# Reshaping a nanobody against a mannitol repressor

The surface this nanobody covers is made of several helices and two loops, with aromatic, aliphatic and charged side chains close together. It belongs to a mannitol repressor from an unclassified Acinetobacter, and the sequence may be one domain of that protein.

Target: MQDFDSYQEKMKLKHPKIFENASKVSNLFGESDRGATLIAAAILEYQLEEILFSFFRDIKSAKELLNGFNAPLGTFSSKIKISHALGLIEDDEYNQIEIFRKIRNQFAHEFNSLSFESKGVKERIINLSKPIDKTYGMRECFDSWFLTLNSSLLFRAEIIRKEKRKTRIFTNKPIRCNIVELKDKPIKK

Starting nanobody: QVQLQESGGGLVQPGGSLRLSCAASGSSISNFHIGWYRQAPGKQREQVATIYFNGNERYADSVKGRFTISRDNAKNTVYLQMNSLKPEDTAVYYCNAREYVGGLLFPESWGQGTQVTVSS

The two are predicted to dock like this:
Amino acid sequence: MQDFDSYQEKMKLKHPKIFENASKVSNLFGESDRGATLIAAAILEYQLEEILFSFFRDIKSAKELLNGFNAPLGTFSSKIKISHALGLIEDDEYNQIEIFRKIRNQFAHEFNSLSFESKGVKERIINLSKPIDKTYGMRECFDSWFLTLNSSLLFRAEIIRKEKRKTRIFTNKPIRCNIVELKDKPIKK
Amino acid sequence: QVQLQESGGGLVQPGGSLRLSCAASGSSISNFHIGWYRQAPGKQREQVATIYFNGNERYADSVKGRFTISRDNAKNTVYLQMNSLKPEDTAVYYCNAREYVGGLLFPESWGQGTQVTVSS
């Protein structure tokens, strides 16, 4: 449709990160349960990284925490915990992202015959989807809740960036205050 | 707003074939996820097959290898080819459509259903 194509071009120009996110999300559709889980987890981790970058100061130490070899906050689990501890995601969002992470870990530990209908995975999806709509299979429930969670986080980094937080200055010391010398002159160095 | 009309249901013997059609009007289906669901008496409605806007397909395990979903954008129609039919395939079959725009799935539209009966 020409109207649909024009709408997509407007979305791309106004909100390039939303279009980028929608493009990544489209790779989930029709995938195996394992593939969908890996894609969903990767997208959620990327969104948390964007949220954390928008919260942290734009400085080298912040980048080193999140990216690079042995980055302390370089894992999905660490990004979830720090985002929640800083109040950048809500309790419900934290719980939902944790369920997606646990499902991803189940697929990582098991390479045979695992699906969303498998007992352990199914129980996690049911907890994600309470109350359950039994019209839908577990894959549809997974997809629906992922899309809901993804959309709730979609503008989060922008909201956080617009908070315009300032670097604190601690007023009990002047900037560049001198070291107080003792009467007996301390040991040199 | 998309409207959906199912057709092609009927009575068929075990091992037979039927082709269901889901004709859409009011909107082009090229950016929609279209799915077939079925509901047998006393049972919950279940997913049968889905074709996504990107052309990927997904099937319930119970129908893999026997059913094929396809889309004809020129006719604005989605088909479900059902081969090797079994008595447990007896149900009312519904099509369902959800538009995907900007990373969002919009609320679903349902057809009225078509009866498929597999019996000797």
């Amino acid at each position: 449709m020409q109207d649909f194509d024009s709408y997509q071009e407007k979305m791309k120009l106004k909100h390039p990160k939303i279009f980028e996110n929608a493009s990544k999300v489209s790779n989930l559709f029709g995938e195996s349960d394992r593939g969908a889980t890996l894609i969903a987890a990767a997208i959620l981790e990327y969104q948390l990284e964007e949220i954390l970058f928008s919260f942290f100061r734009d400085i080298k130490s912040a980048k080193e925490l999140l990216n690079g070899f042995n980055a302390p906050l370089g894992t999905f689990s660490s990004k979830i915990k720090i985002s929640h501890a800083l109040g950048l995601i809500e309790d419900d969002e934290y719980n939902q992202i944790e369920i997606f992470r646990k499902i991803r870990n189940q697929f990582a530990h098991e390479f045979n015959s695992l699906s969303f209908e498998s007992k352990g995975v199914k129980e996690r999806i049911i907890n994600l989807s309470k109350p359950i709509d039994k019209t839908y299979g577990m894959r549809e429930c997974f997809d629906s809740w992922f899309l809901t969670l993804n959309s709730s986080l979609l503008f989060r980094a922008e909201i956080i960036r617009k908070e315009k937080r300032k670097t604190r200055i601690f007023t009990n010391k002047p900037i560049r205050c001198n070291i107080v010398e003792l009467k007996d002159k301390p040991i040199k160095k | 707003q998309v409207q959906l009309q199912e057709s092609g249901g009927g009575l068929v013997q075990p091992g037979g074939s039927l082709r269901l059609s889901c004709a859409a009007s009011g909107s082009s289906i090229s950016n929609f996820h279209i799915g077939w669901y079925r509901q047998a008496p006393g049972k919950q409605r279940e997913q049968v097959a889905t074709i996504y806007f990107n052309g990927n397909e997904r099937y319930a395990d119970s129908v893999k290898g026997r059913f094929t979903i396809s889309r004809d954008n020129a006719k604005n129609t989605v088909y479900l080819q059902m081969n090797s039919l079994k008595p447990e395939d007896t149900a009312v079959y519904y099509c369902n459509a959800r538009e995907y725009v900007g990373g969002l799935l919009f609320p679903e539209s349902w057809g009225q259903g078509t009866q498929v009966t597999v019996s000797s």

Every structure and outcome here comes from computer prediction, not from an experiment. Numbering runs sequentially along each chain, rather than by an antibody scheme. Each round makes swaps in the parent sequence, the best nanobody so far, mainly in its three binding loops, CDR1 to CDR3.

## Round 1: Y52T, N54W, V101Y

Problem: In CDR2, Y52 rests on target F29 and G30, and N54 hydrogen-bonds to the backbone of target S26. CDR3's V101 grazes target F4 and Y7. What follows from these three swaps?

Solution: Predicted binding is greatly reduced, with no reliable pose to inspect. Removing a ring and a backbone partner may loosen CDR2's hold. The parent stays.

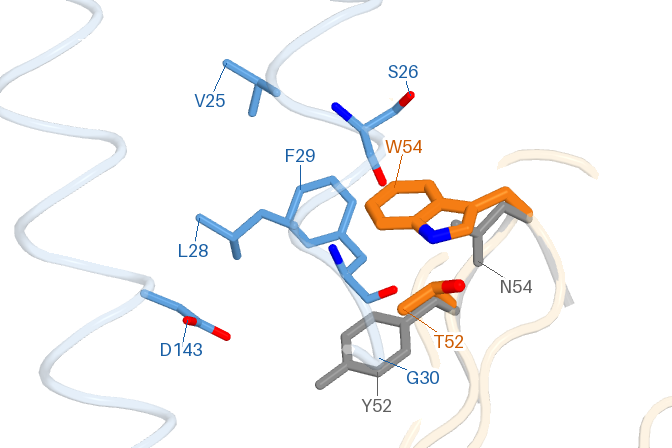
N54W and Y52T, overlaid on the parent's pose near target S26, F29 and G30, with old side chains gray, new ones orange and target residues blue. Only one of the repeated predictions is pictured each time, with dashes for its possible hydrogen bonds; the text follows the consensus of the predictions, so the two can differ.

## Round 2: N31R, Y100L, G103V, E108P

Problem: CDR1's N31 lies against target F4. In CDR3, Y100 touches target F29 and hydrogen-bonds to A22's backbone, G103 brushes target A22 and L147, and E108 hydrogen-bonds to target Y136. How does this combination fare?

Solution: The set is dropped, as predicted binding is reduced and the pose is uncertain. Leucine and proline cannot make the old side-chain hydrogen bonds, which may contribute.

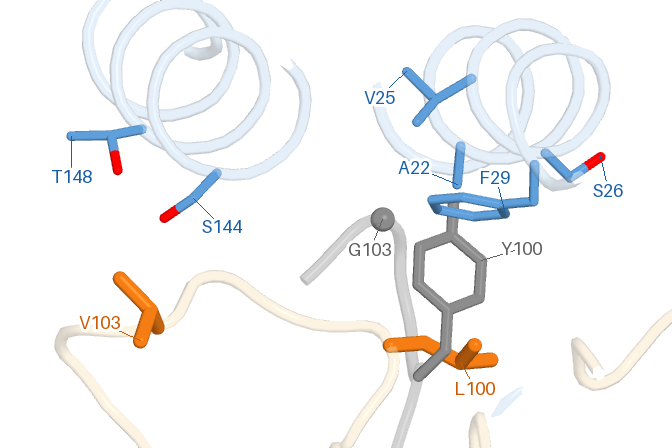
G103V and Y100L, overlaid on the parent's pose near target A22, V25 and F29.

## Round 3: R58T, Y100D, G103H, L105I

Problem: CDR2's R58 forms a salt bridge with target D33 but lies against the like-charged R139. Y100 meets target A22 and F29, while G103 skims target L147 and L105 presses on it. What do the replacements do?

Solution: They leave predicted binding sharply reduced and the placement unclear. A lost salt bridge and a charge beside nonpolar residues are both plausible costs. The parent remains.

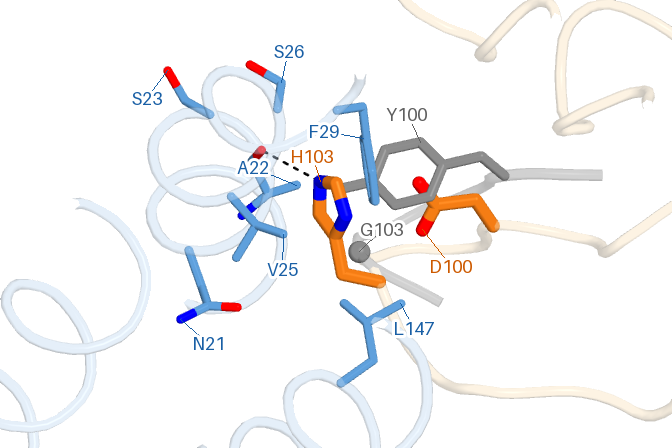
G103H and Y100D near target A22, F29 and L147.

## Round 4: N54H, R58M

Problem: N54 bonds to the backbone of target S26, and R58 sits between target D33 and R139. What is the balance when methionine removes both attraction and repulsion?

Solution: Predicted binding is strongly reduced, so the parent stands. No dependable pose emerges. The salt bridge may outweigh the repulsion, though N54H could equally be responsible.

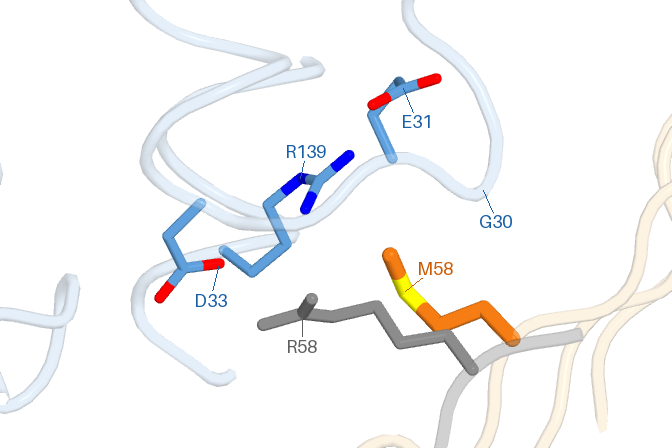
R58M beside target D33 and R139.

## Round 5: H33L, N54H, Y100T

Problem: CDR1's H33 and CDR3's Y100 both lean on target F29, and N54 bonds to the target backbone nearby. How does the interface respond?

Solution: Again predicted binding is much reduced, the pose is unresolved and the swaps are discarded. Target F29 may need the flat rings that surround it.

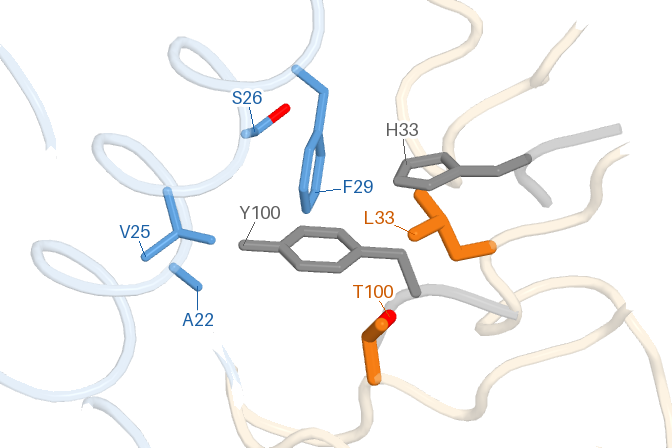
Y100T and H33L near target V25 and F29.

## Round 6: Y100F, G102F, L104M, F106T

Problem: Y100 contacts target A22 and F29. G102 only brushes target I18 and A22, L104 grazes target S151, and F106 has no lasting partner. What comes of reworking CDR3?

Solution: Predicted binding is improved, and this becomes the parent sequence. F102 reaches target Y7, M11, I18 and F19, while F100 lies against target A22, V25 and F29. M104 settles on target S151, T106 stays free, and N31 loses target F4. Burying a ring where glycine offered no side chain is a likely benefit, although the four swaps share the credit.

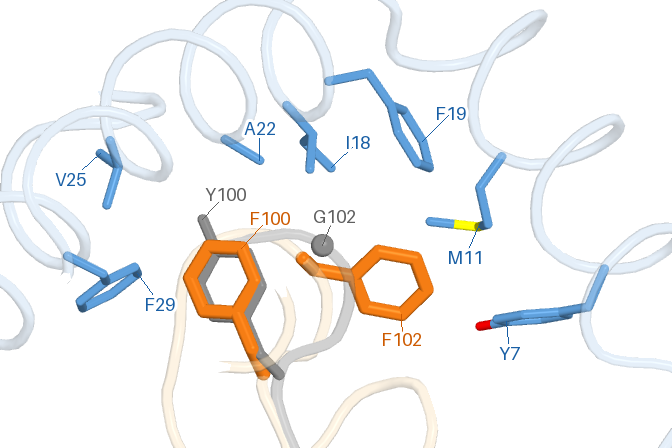
Y100F and G102F among target Y7, M11, I18, F19, V25 and F29.

## Round 7: Y52R, R98T, F100Y

Problem: Y52 covers target F29 and G30, CDR3's R98 just reaches target S144, and F100 touches target A22, V25 and F29. What happens as the charge moves and the hydroxyl returns?

Solution: The parent is kept, because predicted binding is heavily reduced. No pose is trustworthy. Tyrosine at 100 allowed a pose in the starting design, so suspicion leans toward the other swaps.

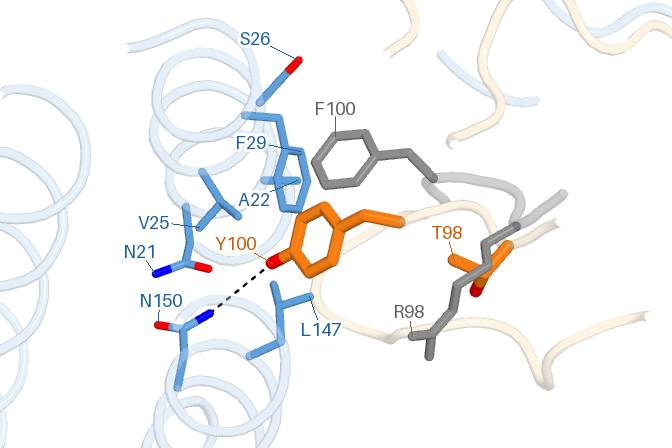
F100Y and R98T near target A22, V25, F29 and L147.

## Round 8: N31R, G103V

Problem: N31 now scarcely meets target F4, and G103 skims target A22, V25 and L147. Both swaps appeared in round 2. How do they fare here?

Solution: This time predicted binding is improved, and both carry forward. R31 lies on target Y7, and V103 fits against target N21, A22, S151 and L154. M104 adds target L147 and T148, although a few contacts elsewhere fade. Valine probably fills space that glycine left empty. A losing combination can evidently contain swaps that succeed in another setting.

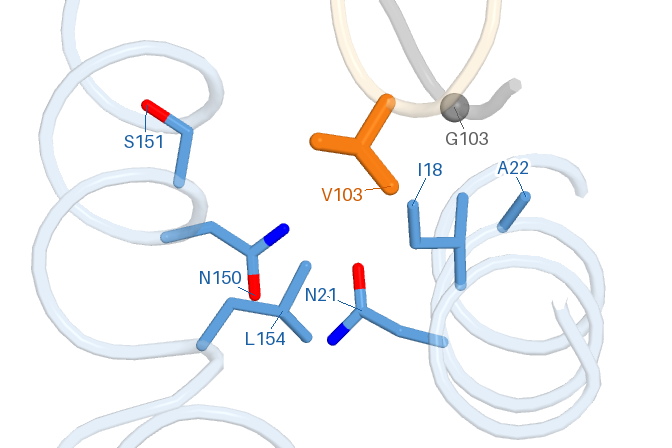
G103V among target N21, A22, S151 and L154.

## Round 9: S30H, R31V, F100V

Problem: CDR1's S30 grazes target F4, R31 rests on target Y7, and F100 spans target A22, V25 and F29. What do a histidine and two valines bring?

Solution: They bring steeply reduced predicted binding and no settled pose. Valine may be too short to replace either larger side chain. The parent holds.

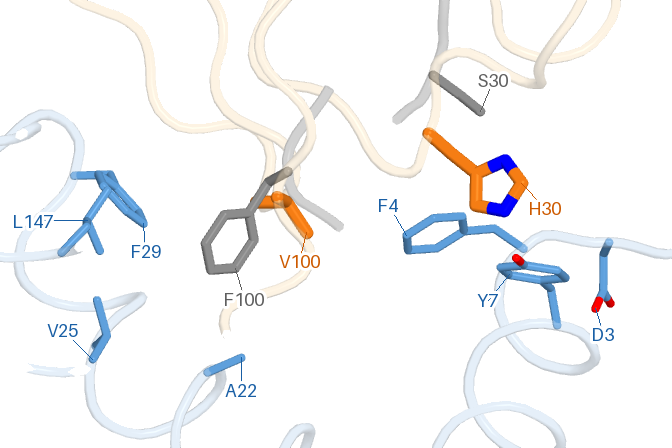
F100V and S30H near target F4, Y7, V25 and F29.

## Round 10: F100L, L105I

Problem: F100 touches target A22, V25 and F29, and L105 touches target L147. Both swaps stay hydrophobic. How does the change of shape play out?

Solution: Predicted binding is greatly reduced, and neither is kept. L100 retains only target F29, while I105 still meets L147. V103 loses target L154, and M104 loses target L147 and T148. Shape seems to matter, perhaps because these residues position the rest of CDR3.

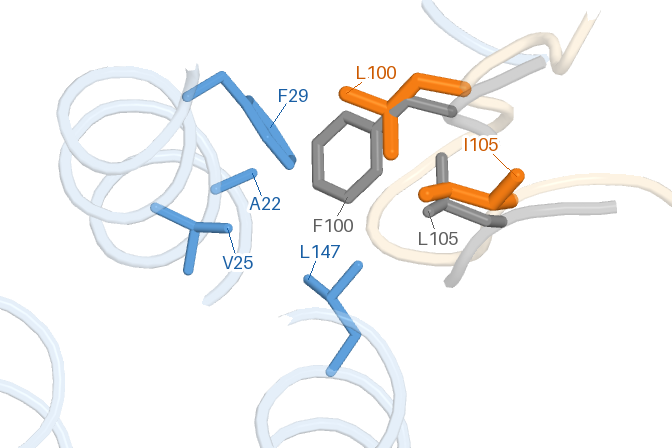
F100L and L105I near target A22, V25, F29 and L147.

## Round 11: R31K, N54K, R98P, F100L

Problem: R31 touches target Y7, N54 bonds to the backbone of target S26 and F29, R98 has no regular contact, and F100 covers target A22, V25 and F29. Where does this set lead?

Solution: With predicted binding severely reduced, the parent stays. No reliable pose explains why, but proline could distort CDR3, and lysine may fit N54's backbone partners poorly.

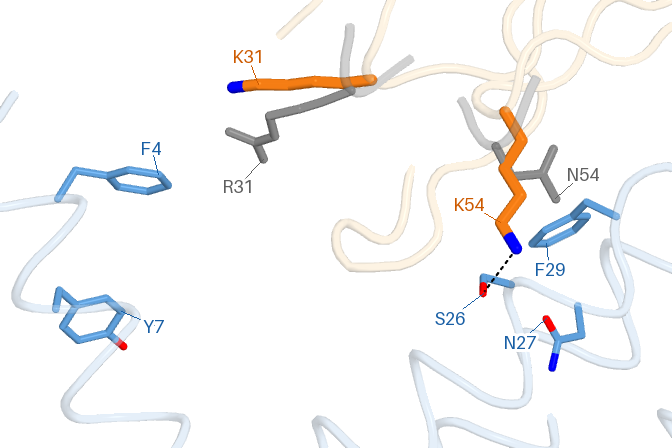
N54K and R31K near target Y7, S26 and F29.

## Round 12: S28P, E57Y, E99R

Problem: Neither CDR1's S28 nor CDR3's E99 holds the target steadily, and CDR2's E57 only brushes target G30. What is the effect of changing these peripheral residues?

Solution: Predicted binding is improved, giving a new parent sequence. R99 forms a salt bridge with target D5, as does R31, and framework Y37 gains packing on target T135 and Y136. P28 stays free and Y57 still only brushes G30. A few contacts lapse, including N54's bond to target S26. Reversing a charge near an aspartate is the likeliest benefit, though it is not tested alone.

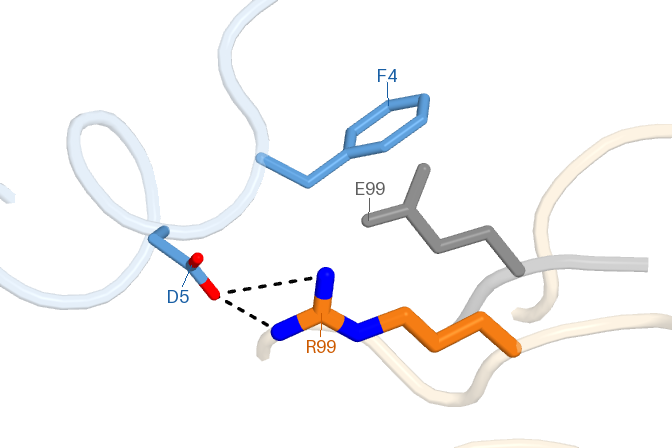
E99R beside target F4 and D5.

## Round 13: T50S, F53Y

Problem: In CDR2, T50 lightly touches target E140, and F53 rests on target S26 and F29. What follows from removing a methyl and adding a hydroxyl?

Solution: Predicted binding is reduced, and the parent remains. S50 has no lasting contact, Y53 keeps only target F29, and framework R45 loses its hydrogen bonds to target T135. The swaps may shift the whole nanobody.

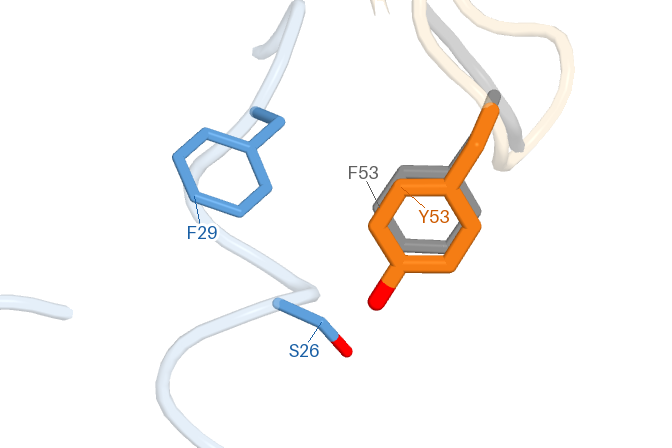
F53Y beside target S26 and F29.

## Round 14: R31Y, F100I, T106M

Problem: R31 pairs with target D5, F100 now covers target V25, S26 and F29, and T106 touches target F4. How do their replacements compare?

Solution: All three are dropped, with predicted binding sharply reduced. Y31 hydrogen-bonds to D5 but cannot form a salt bridge. I100 meets target F29 and L147, M106 leaves F4, and Y37 and R45 lose contacts with target T135. Some new CDR3 packing apparently cannot compensate.

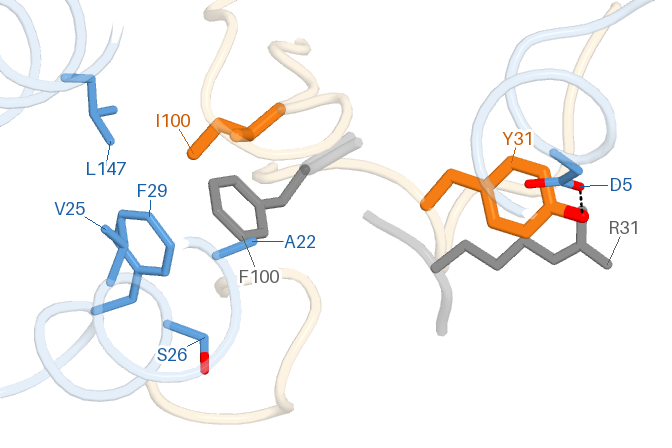
F100I and R31Y near target D5, V25, F29 and L147.

## Round 15: F102M, M104I

Problem: F102 nestles among target Y7, M11, I18, F19 and L154, and its backbone bonds to target Q8. M104 lies on target L147 and S151. What do other nonpolar shapes offer?

Solution: Predicted binding is reduced, leaving the parent in place. M102 keeps only target M11 and I18, and I104 hardly reaches S151. Both probably fill their sites less completely.

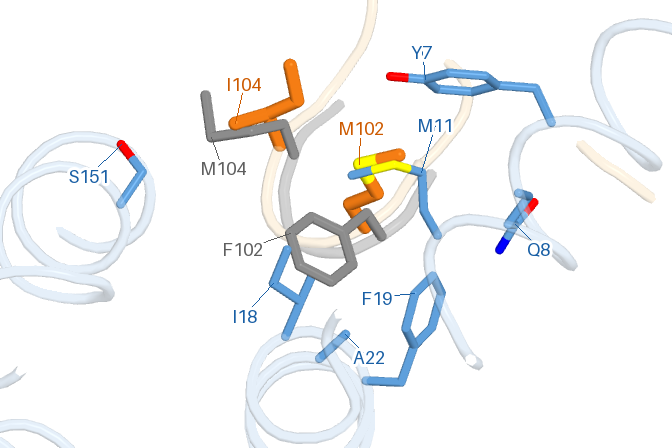
F102M and M104I near target M11, I18, F19 and S151.

## Round 16: F102W, T106F

Problem: F102 occupies the pocket around target M11 and F19, and T106 touches target F4. What happens with larger side chains at both?

Solution: Predicted binding is greatly reduced, and the parent stays. W102 keeps the pocket's packing and adds target F155, while F106 still meets F4. However, the bond to target Q8 disappears, as do Y37 and R45 contacts with target T135. The extra bulk may tilt the framework away.

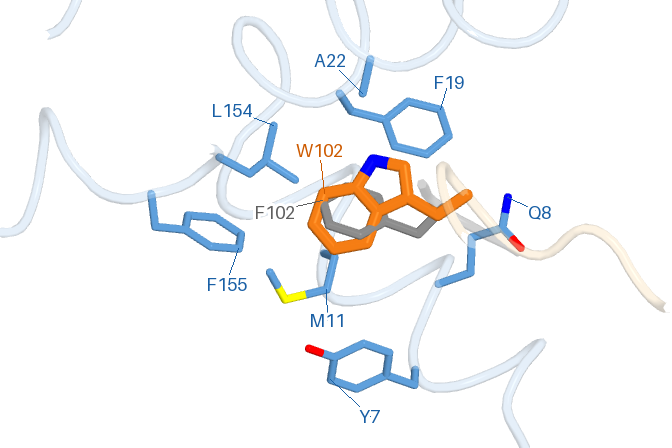
F102W among target Y7, Q8, M11, F19, L154 and F155.

## What this target wants

The best design comes from round 12. It carries S28P, N31R, E57Y, E99R, Y100F, G102F, G103V, L104M and F106T. Its modelled interface is confident, and predicted binding is greatly improved over the start.

Final nanobody: QVQLQESGGGLVQPGGSLRLSCAASGSPISRFHIGWYRQAPGKQREQVATIYFNGNYRYADSVKGRFTISRDNAKNTVYLQMNSLKPEDTAVYYCNARRFVFVMLTPESWGQGTQVTVSS

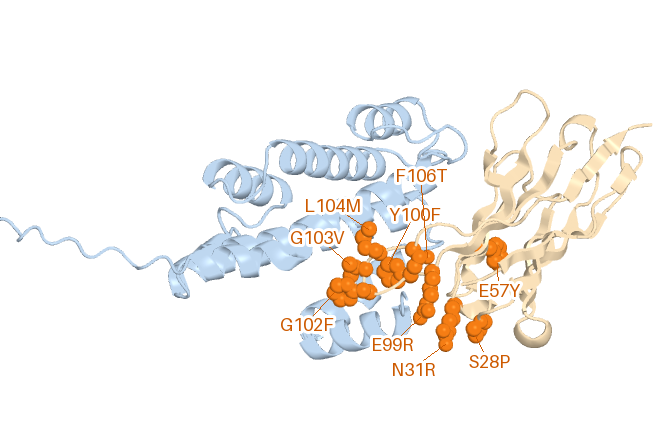
The final complex, with the target pale blue, the nanobody pale orange and side chains that differ from the start as orange spheres.

The predictions favor a closely fitted, hydrophobic CDR3: phenylalanine at 100 against target V25 and F29, phenylalanine at 102 in the pocket around target M11 and F19, and V103, M104 and L105 covering target A22, L147, S151 and L154.

They also favor rings at binder positions 33, 52 and 53 around target F29, with asparagines at 54 and 56 bonding to its backbone. Arginines at 31 and 99 suit target D5, and one at 58 suits target D33. Framework Y37, Q44, R45 and Q47, together with E108, hold the target stretch from K134 to E140.

Every swap comes with others, so individual preferences remain inferences. Still, the predictions argue against nonaromatic residues at 100, methionine or tryptophan at 102, replacing Y52, N54 or R58, and gaining local packing at the cost of the framework's hold on target T135.